The target is a histidine phosphatase family protein from Coriobacteriia. The site addressed here is made largely of loops, which mix aromatic and charged side chains, and it extends across a helix to a short stretch of strand. The binder is a minibinder of 91 residues that meets this surface mainly through its second and third helices.

Target sequence: MTVTFYVARHGETIFNVMNRVQGWCDTPLTAAGEYAAAELGRRLANRTFVAGYSSDSGRARATLEIAWKAWLSARGQGIPEELPLHADSRLREWCYGQLEGEDRQFMQDALAACFGEVLPRSHHNRQLPQIADYFAAIDTTGRAENFAAIEARLRSFLQDVGRQIESQGGGNVLVVTHAFTVRTLVYLFDRARVNEPEKIGNASFTELIWDNDEVTVGRIGVPPTRR

Starting binder sequence: MKFLSEEELEKLFEKYGVESQKDHIQMHYPVLEKGYKKGILSKEEVTELFNARKKSEFSTAKIFEAEGDEEKSKAYYALVELFKEIIESLK

Helix 2 of the binder lies against the target loops bearing Trp24, Arg92, Glu100 and Arg143. Helix 3 runs from target Pro28, past Arg61 and Glu65, toward Glu81 and Leu85. All structures and effects on binding are computed predictions, plausible perhaps, but not measurements. Each mutant is compared with its parent, the best design up to that point.

## Glu57Gln

Replacing Glu57 with glutamine in binder helix 3 is computed to be unfavorable, and the parent is kept. The glutamate forms a salt bridge with target Arg61, whereas the glutamine finds no lasting partner. Since the two side chains are nearly the same size, the negative charge is probably what counts here.

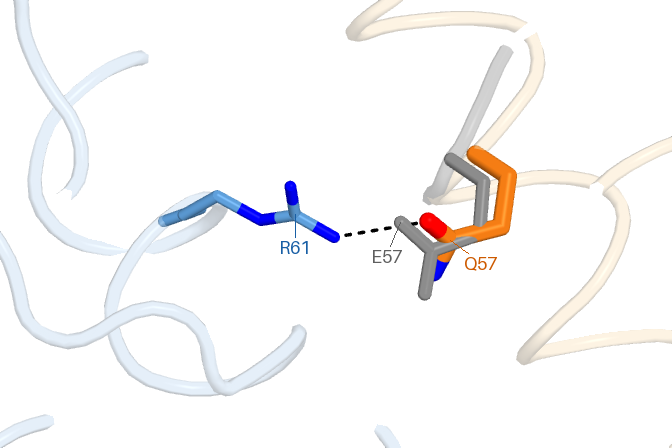
Glu57Gln beside target Arg61, with the old side chain in gray, the new one in orange and the target in blue. Each close-up shows one of several predicted models, with close polar atoms joined by dashes; the text follows the consensus of the predictions, so the two can differ.

## Val31Ile

Val31Ile, in helix 2, is computed to be strongly unfavorable and is discarded. Isoleucine rests against the same target residues as valine: Phe15, Cys25, Glu100 and Gly101. The differences appear elsewhere. Binder Gln21 loses contacts with target Asp56 and binder Met27 leaves target Thr141, while new interactions form, including a salt bridge from binder Asp23 to target Arg143. An extra methylene group in a snug space may shift the helix, although the contacts do not clearly account for so large a penalty.

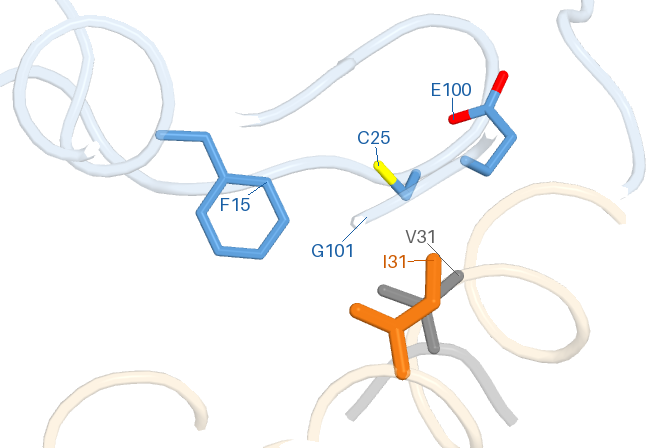
Val31Ile with target Phe15, Cys25, Glu100 and Gly101.

## Met27Ile

One turn earlier in the same helix, Met27Ile is computed to be neutral, so methionine stays. It sits among target Trp24, Cys95, Gly97, Glu100, Thr141 and Arg143. Isoleucine preserves these contacts and also reaches target Cys25. This hollow apparently accepts a medium-sized aliphatic group about equally well whether it is branched or straight.

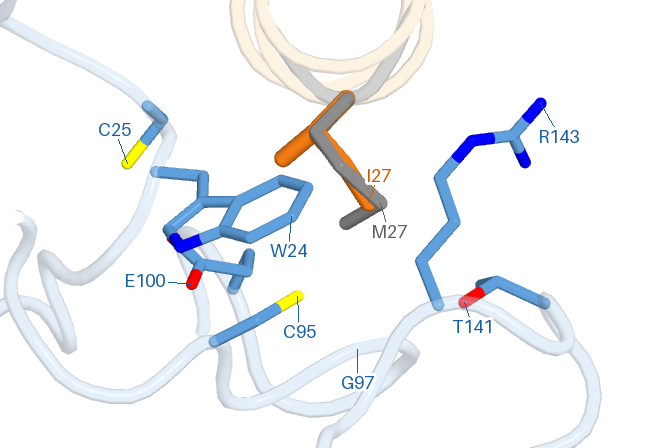
Met27Ile among target Trp24, Cys25, Cys95, Gly97, Glu100, Thr141 and Arg143.

## Glu67Gly

The helix 3 replacement Glu67Gly is computed to be favorable, and this mutant becomes the parent. The glutamate makes a hydrogen bond to the backbone of target Leu85, while glycine only grazes target Glu82. A hydrogen bond between binder Gln21 and target Asp56 also disappears, so added contacts do not explain the gain. More plausibly, it helps to remove a negative charge from the vicinity of the target's acidic Glu81 and Glu82.

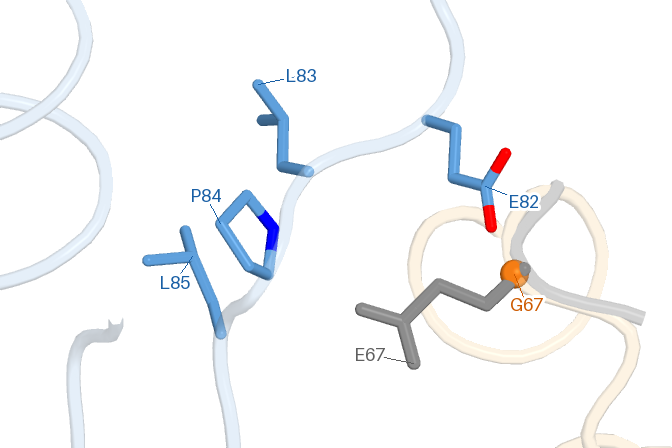
Glu67Gly next to target Glu82, Leu83, Pro84 and Leu85.

## Asp23Met

Methionine in place of Asp23, in helix 2, is computed to be highly unfavorable and is not retained. Aspartate lies against target Trp24 and pairs with the charge of target Arg92. Methionine keeps the tryptophan contact and touches target Arg143 but cannot form the salt bridge, and nearby binder Met27 loses its hold on target Cys95 and Thr141. Either the missing charge or crowding by the longer side chain could be responsible; this mutant alone cannot distinguish them.

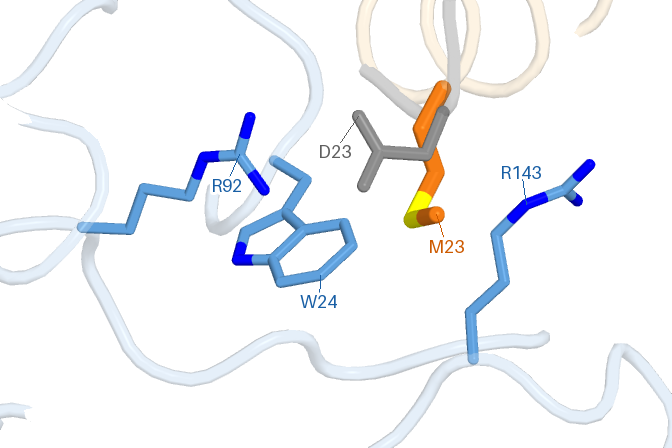
Asp23Met with target Trp24, Arg92 and Arg143.

## Val31Tyr

Val31Tyr is computed to be strongly unfavorable, leaving the parent unchanged. Valine in this parent nestles against target Phe15, Cys25 and Glu100, of which tyrosine retains only Glu100. Binder Met27 also parts from target Cys95, Gly97 and Thr141. Together with the isoleucine result, this suggests that position 31 has little room beyond a valine, and that excess bulk disturbs the neighboring turn of the helix.

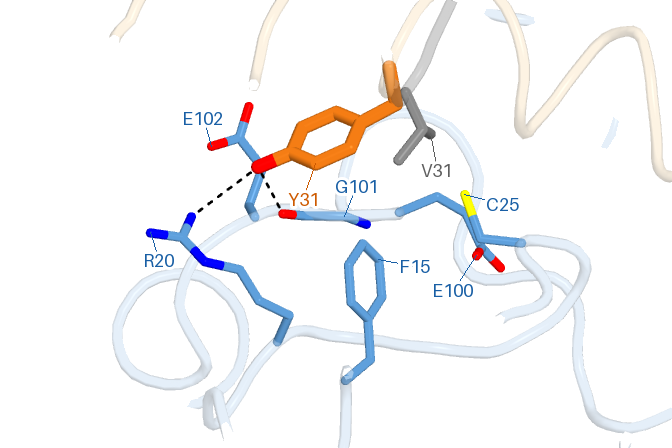
Val31Tyr with target Phe15, Arg20, Cys25 and Glu100 through Glu102.

## Ser56Arg

In helix 3, Ser56Arg is computed to be favorable and is carried forward alongside Gly67. Serine scarcely reaches target Gly58 and Arg61. Arginine stretches along the target helix, covering Gly58, Arg61 and Ala62, and ends in a salt bridge with Glu65. Elsewhere, binder Gln21 regains its hydrogen bond to target Asp56, and binder Met27 loses contact with target Cys95. Arginine seems suited to the spot because its hydrocarbon stem can occupy the space above the small glycine and alanine while its charged tip meets a carboxylate.

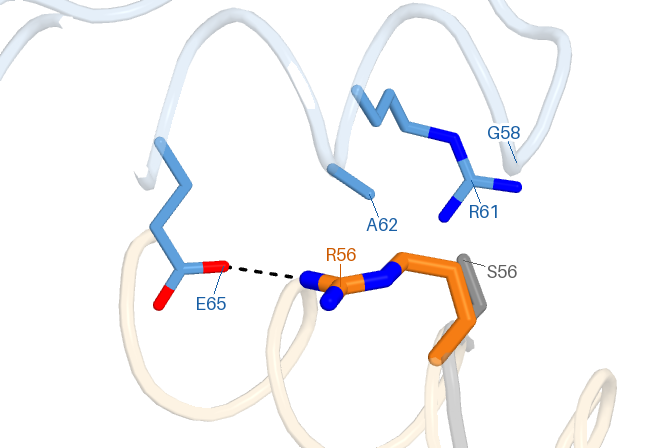
Ser56Arg against target Gly58, Arg61, Ala62 and Glu65.

## His24Ala

Shortening His24 to alanine in helix 2 is computed to be favorable, and the parent now carries Ala24, Arg56 and Gly67. Histidine hydrogen-bonds to the backbone of target Trp24 and presses on target Trp24, Ser57 and Arg92. Alanine merely brushes Trp24 and Arg92. Binder Met27 recovers its contact with target Cys95, while the hydrogen bond just regained by binder Gln21 is lost again.

The contacts offer no clear explanation. One possibility is that the imidazole ring costs more in crowding and lost hydration than its hydrogen bond repays.

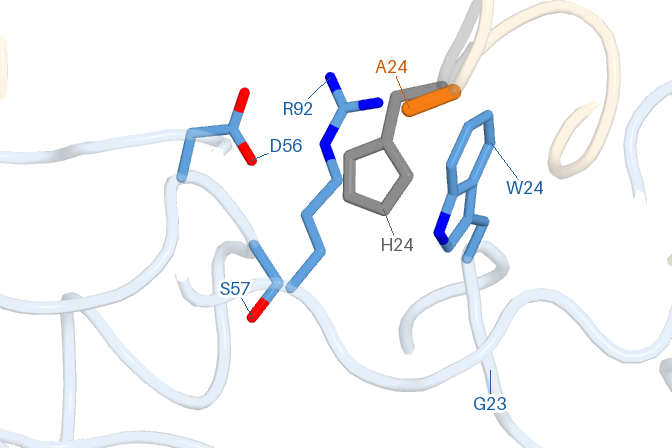
His24Ala with target Gly23, Trp24, Asp56, Ser57 and Arg92.

## Lys38Arg

Lys38Arg, in helix 2, is computed to make no appreciable difference, and lysine remains. Both side chains form a salt bridge with target Glu102. This loop residue appears to accept either cation, with no evident benefit from the broader guanidinium group.

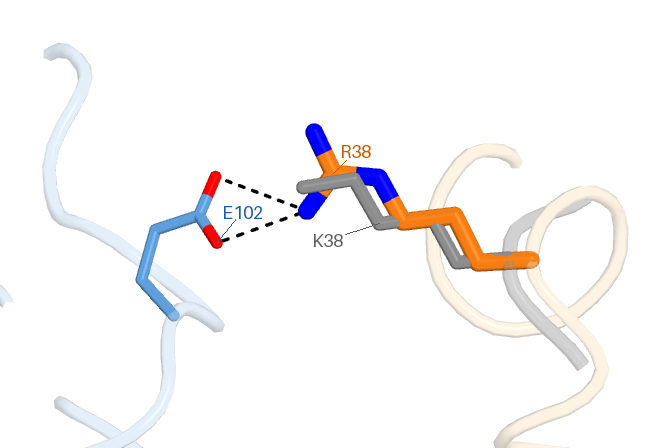
Lys38Arg opposite target Glu102.

## Asp23Gly

Removing the side chain of binder Asp23, in Asp23Gly, is computed to be neutral, and the parent stands. Glycine gives up the salt bridge with target Arg92 and has only glancing contact with target Trp24 and Arg143, while binder Val31 picks up target Gly101. The salt bridge thus seems dispensable, which points toward bulk as the trouble with methionine at this position. That inference is tentative, because the two mutants come from different parents, one with His24 next door and one with Ala24.

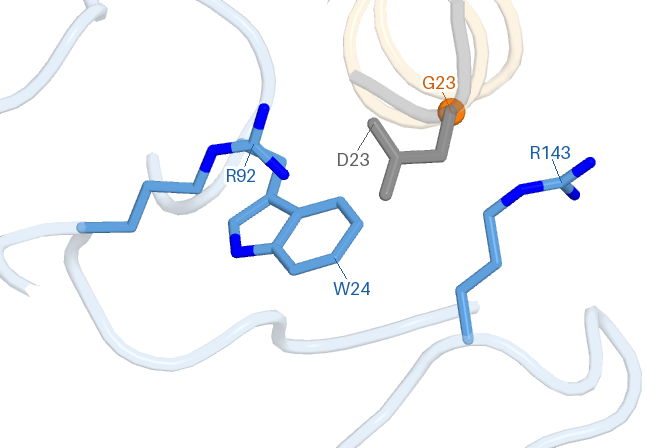
Asp23Gly with target Trp24, Arg92 and Arg143.

## Met27Trp

The Met27Trp mutant is computed to be very unfavorable and is set aside. Tryptophan still meets target Trp24, Cys95, Thr141 and Arg143, but loses methionine's contacts with Gly97 and Glu100. The beginning of helix 2 also loosens: binder Ser20 loses its backbone hydrogen bond to target Arg92, and binder Gln21 and Asp23 no longer lean on target Asp56 and Trp24, respectively. New polar contacts, mostly from helix 3, do not compensate. The rigid indole is probably too large for a space that accommodates methionine or isoleucine.

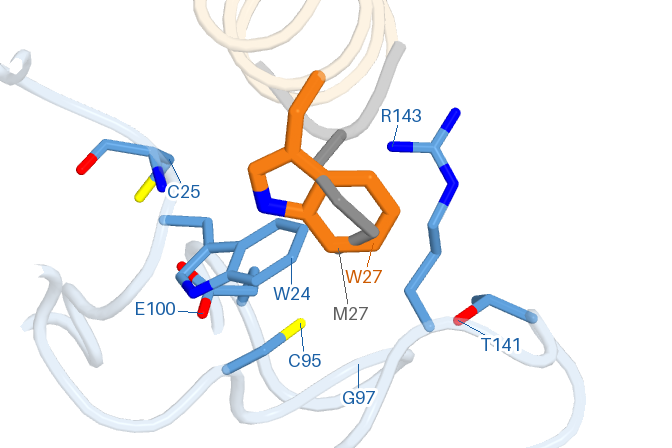
Met27Trp among target Trp24, Cys25, Cys95, Gly97, Glu100, Thr141 and Arg143.

## Gly67Asn

Gly67Asn is computed to be neither favorable nor unfavorable, so glycine is kept. Where glycine hardly meets the target, asparagine lies against its Glu82 and hydrogen-bonds to the backbone of its Leu83. Two quite different uncharged residues therefore serve about equally. This supports the idea that the earlier gain comes from removing glutamate's charge, with glycine's small size and flexibility playing little part.

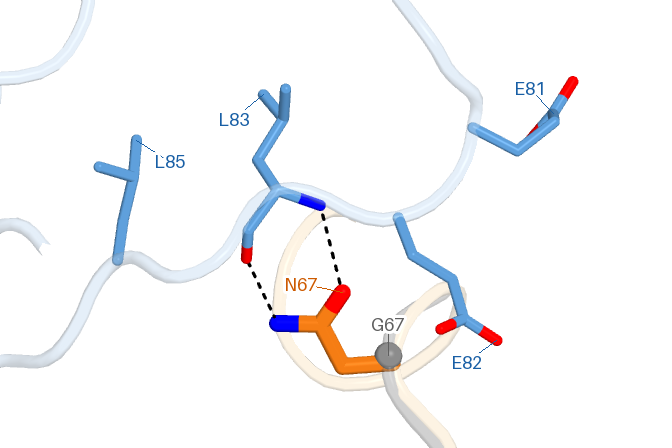
Gly67Asn next to target Glu81, Glu82, Leu83 and Leu85.

## Arg56Phe

Exchanging binder Arg56 for phenylalanine is computed to be unfavorable, and arginine stays. The ring covers the same target patch of Gly58, Arg61 and Ala62 but offers no charge to Glu65. Packing also slackens along helix 3, between binder Ala52, Thr60 and Ile63 and target Pro28, Arg61 and Glu65, respectively. Covering the patch appears insufficient; arginine's salt bridge, its flexibility, or both probably help to seat the helix.

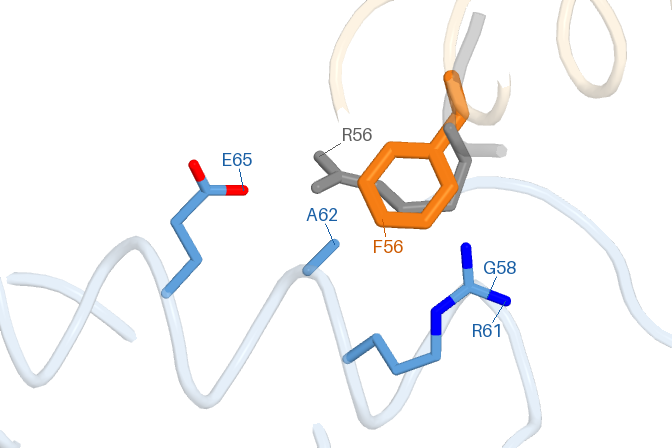
Arg56Phe against target Gly58, Arg61, Ala62 and Glu65.

## Phe64Val

Farther along helix 3, Phe64Val is computed to be essentially neutral and is not adopted. Phenylalanine touches His86 in the target strand, whereas valine makes no persistent contact. Meanwhile, binder Arg53 gains a salt bridge with target Asp26. Either the aromatic contact contributes little or the new ion pair offsets its loss.

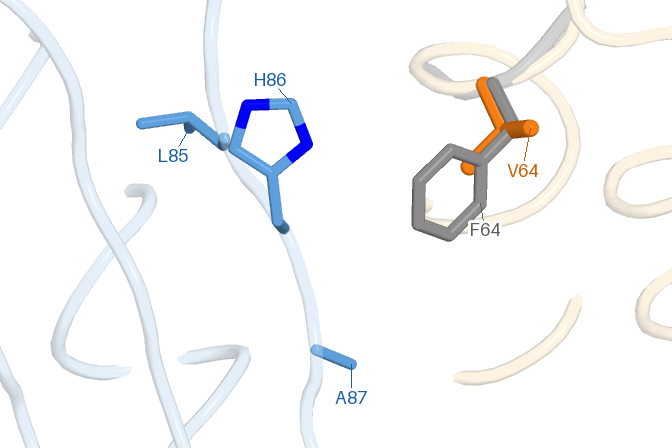
Phe64Val near target Leu85, His86 and Ala87.

## Gln26Tyr

The helix 2 replacement Gln26Tyr is computed to be neutral, and the parent keeps its glutamine. Glutamine both lies against target Arg143 and hydrogen-bonds to it, while tyrosine retains only the packing. The hydrogen bond may be worth little, or an aromatic ring beside the arginine may be a fair substitute.

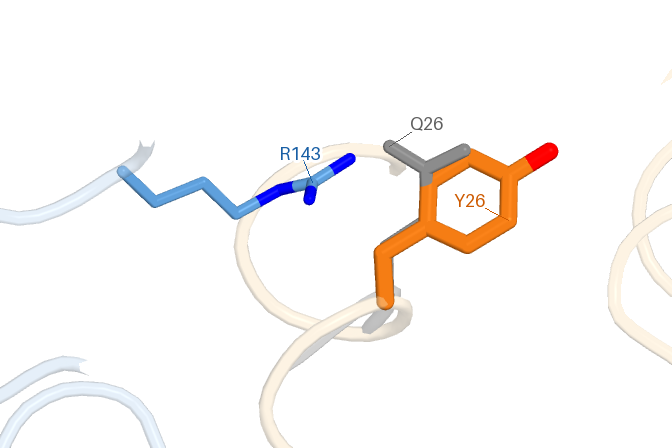
Gln26Tyr beside target Arg143.

## The resulting design

The best design combines His24Ala, Ser56Arg and Glu67Gly, which together are computed to be strongly favorable relative to the start. Its interface is predicted with confidence.

Final binder sequence: MKFLSEEELEKLFEKYGVESQKDAIQMHYPVLEKGYKKGILSKEEVTELFNARKKREFSTAKIFEAGGDEEKSKAYYALVELFKEIIESLK

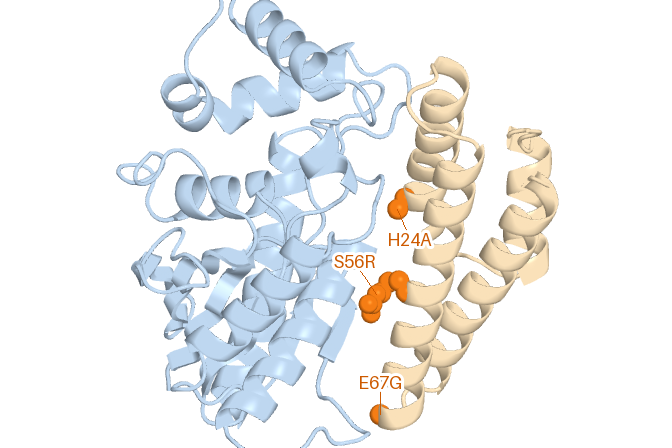
The final complex, with the target in pale blue, the binder in pale orange and the replacements His24Ala, Ser56Arg and Glu67Gly marked by orange spheres.

On binder helix 2, the predictions favor closely fitted nonpolar side chains: valine at position 31 against target Phe15 and Cys25, and methionine or isoleucine at 27 beside target Trp24. Alanine is preferred to histidine at 24. Other binder positions allow some choice, with aspartate or glycine at 23, glutamine or tyrosine at 26, and lysine or arginine at 38.

On helix 3, they favor complementary charge: arginine at 56 for target Glu65, glutamate at 57 for target Arg61, and an uncharged residue at 67 near the target's acidic loop. Giving up either ion pair is predicted to weaken binding. The largest computed penalties, however, accompany added bulk on helix 2, so the replacements most to be avoided are methionine at 23, tryptophan at 27, and isoleucine or tyrosine at 31.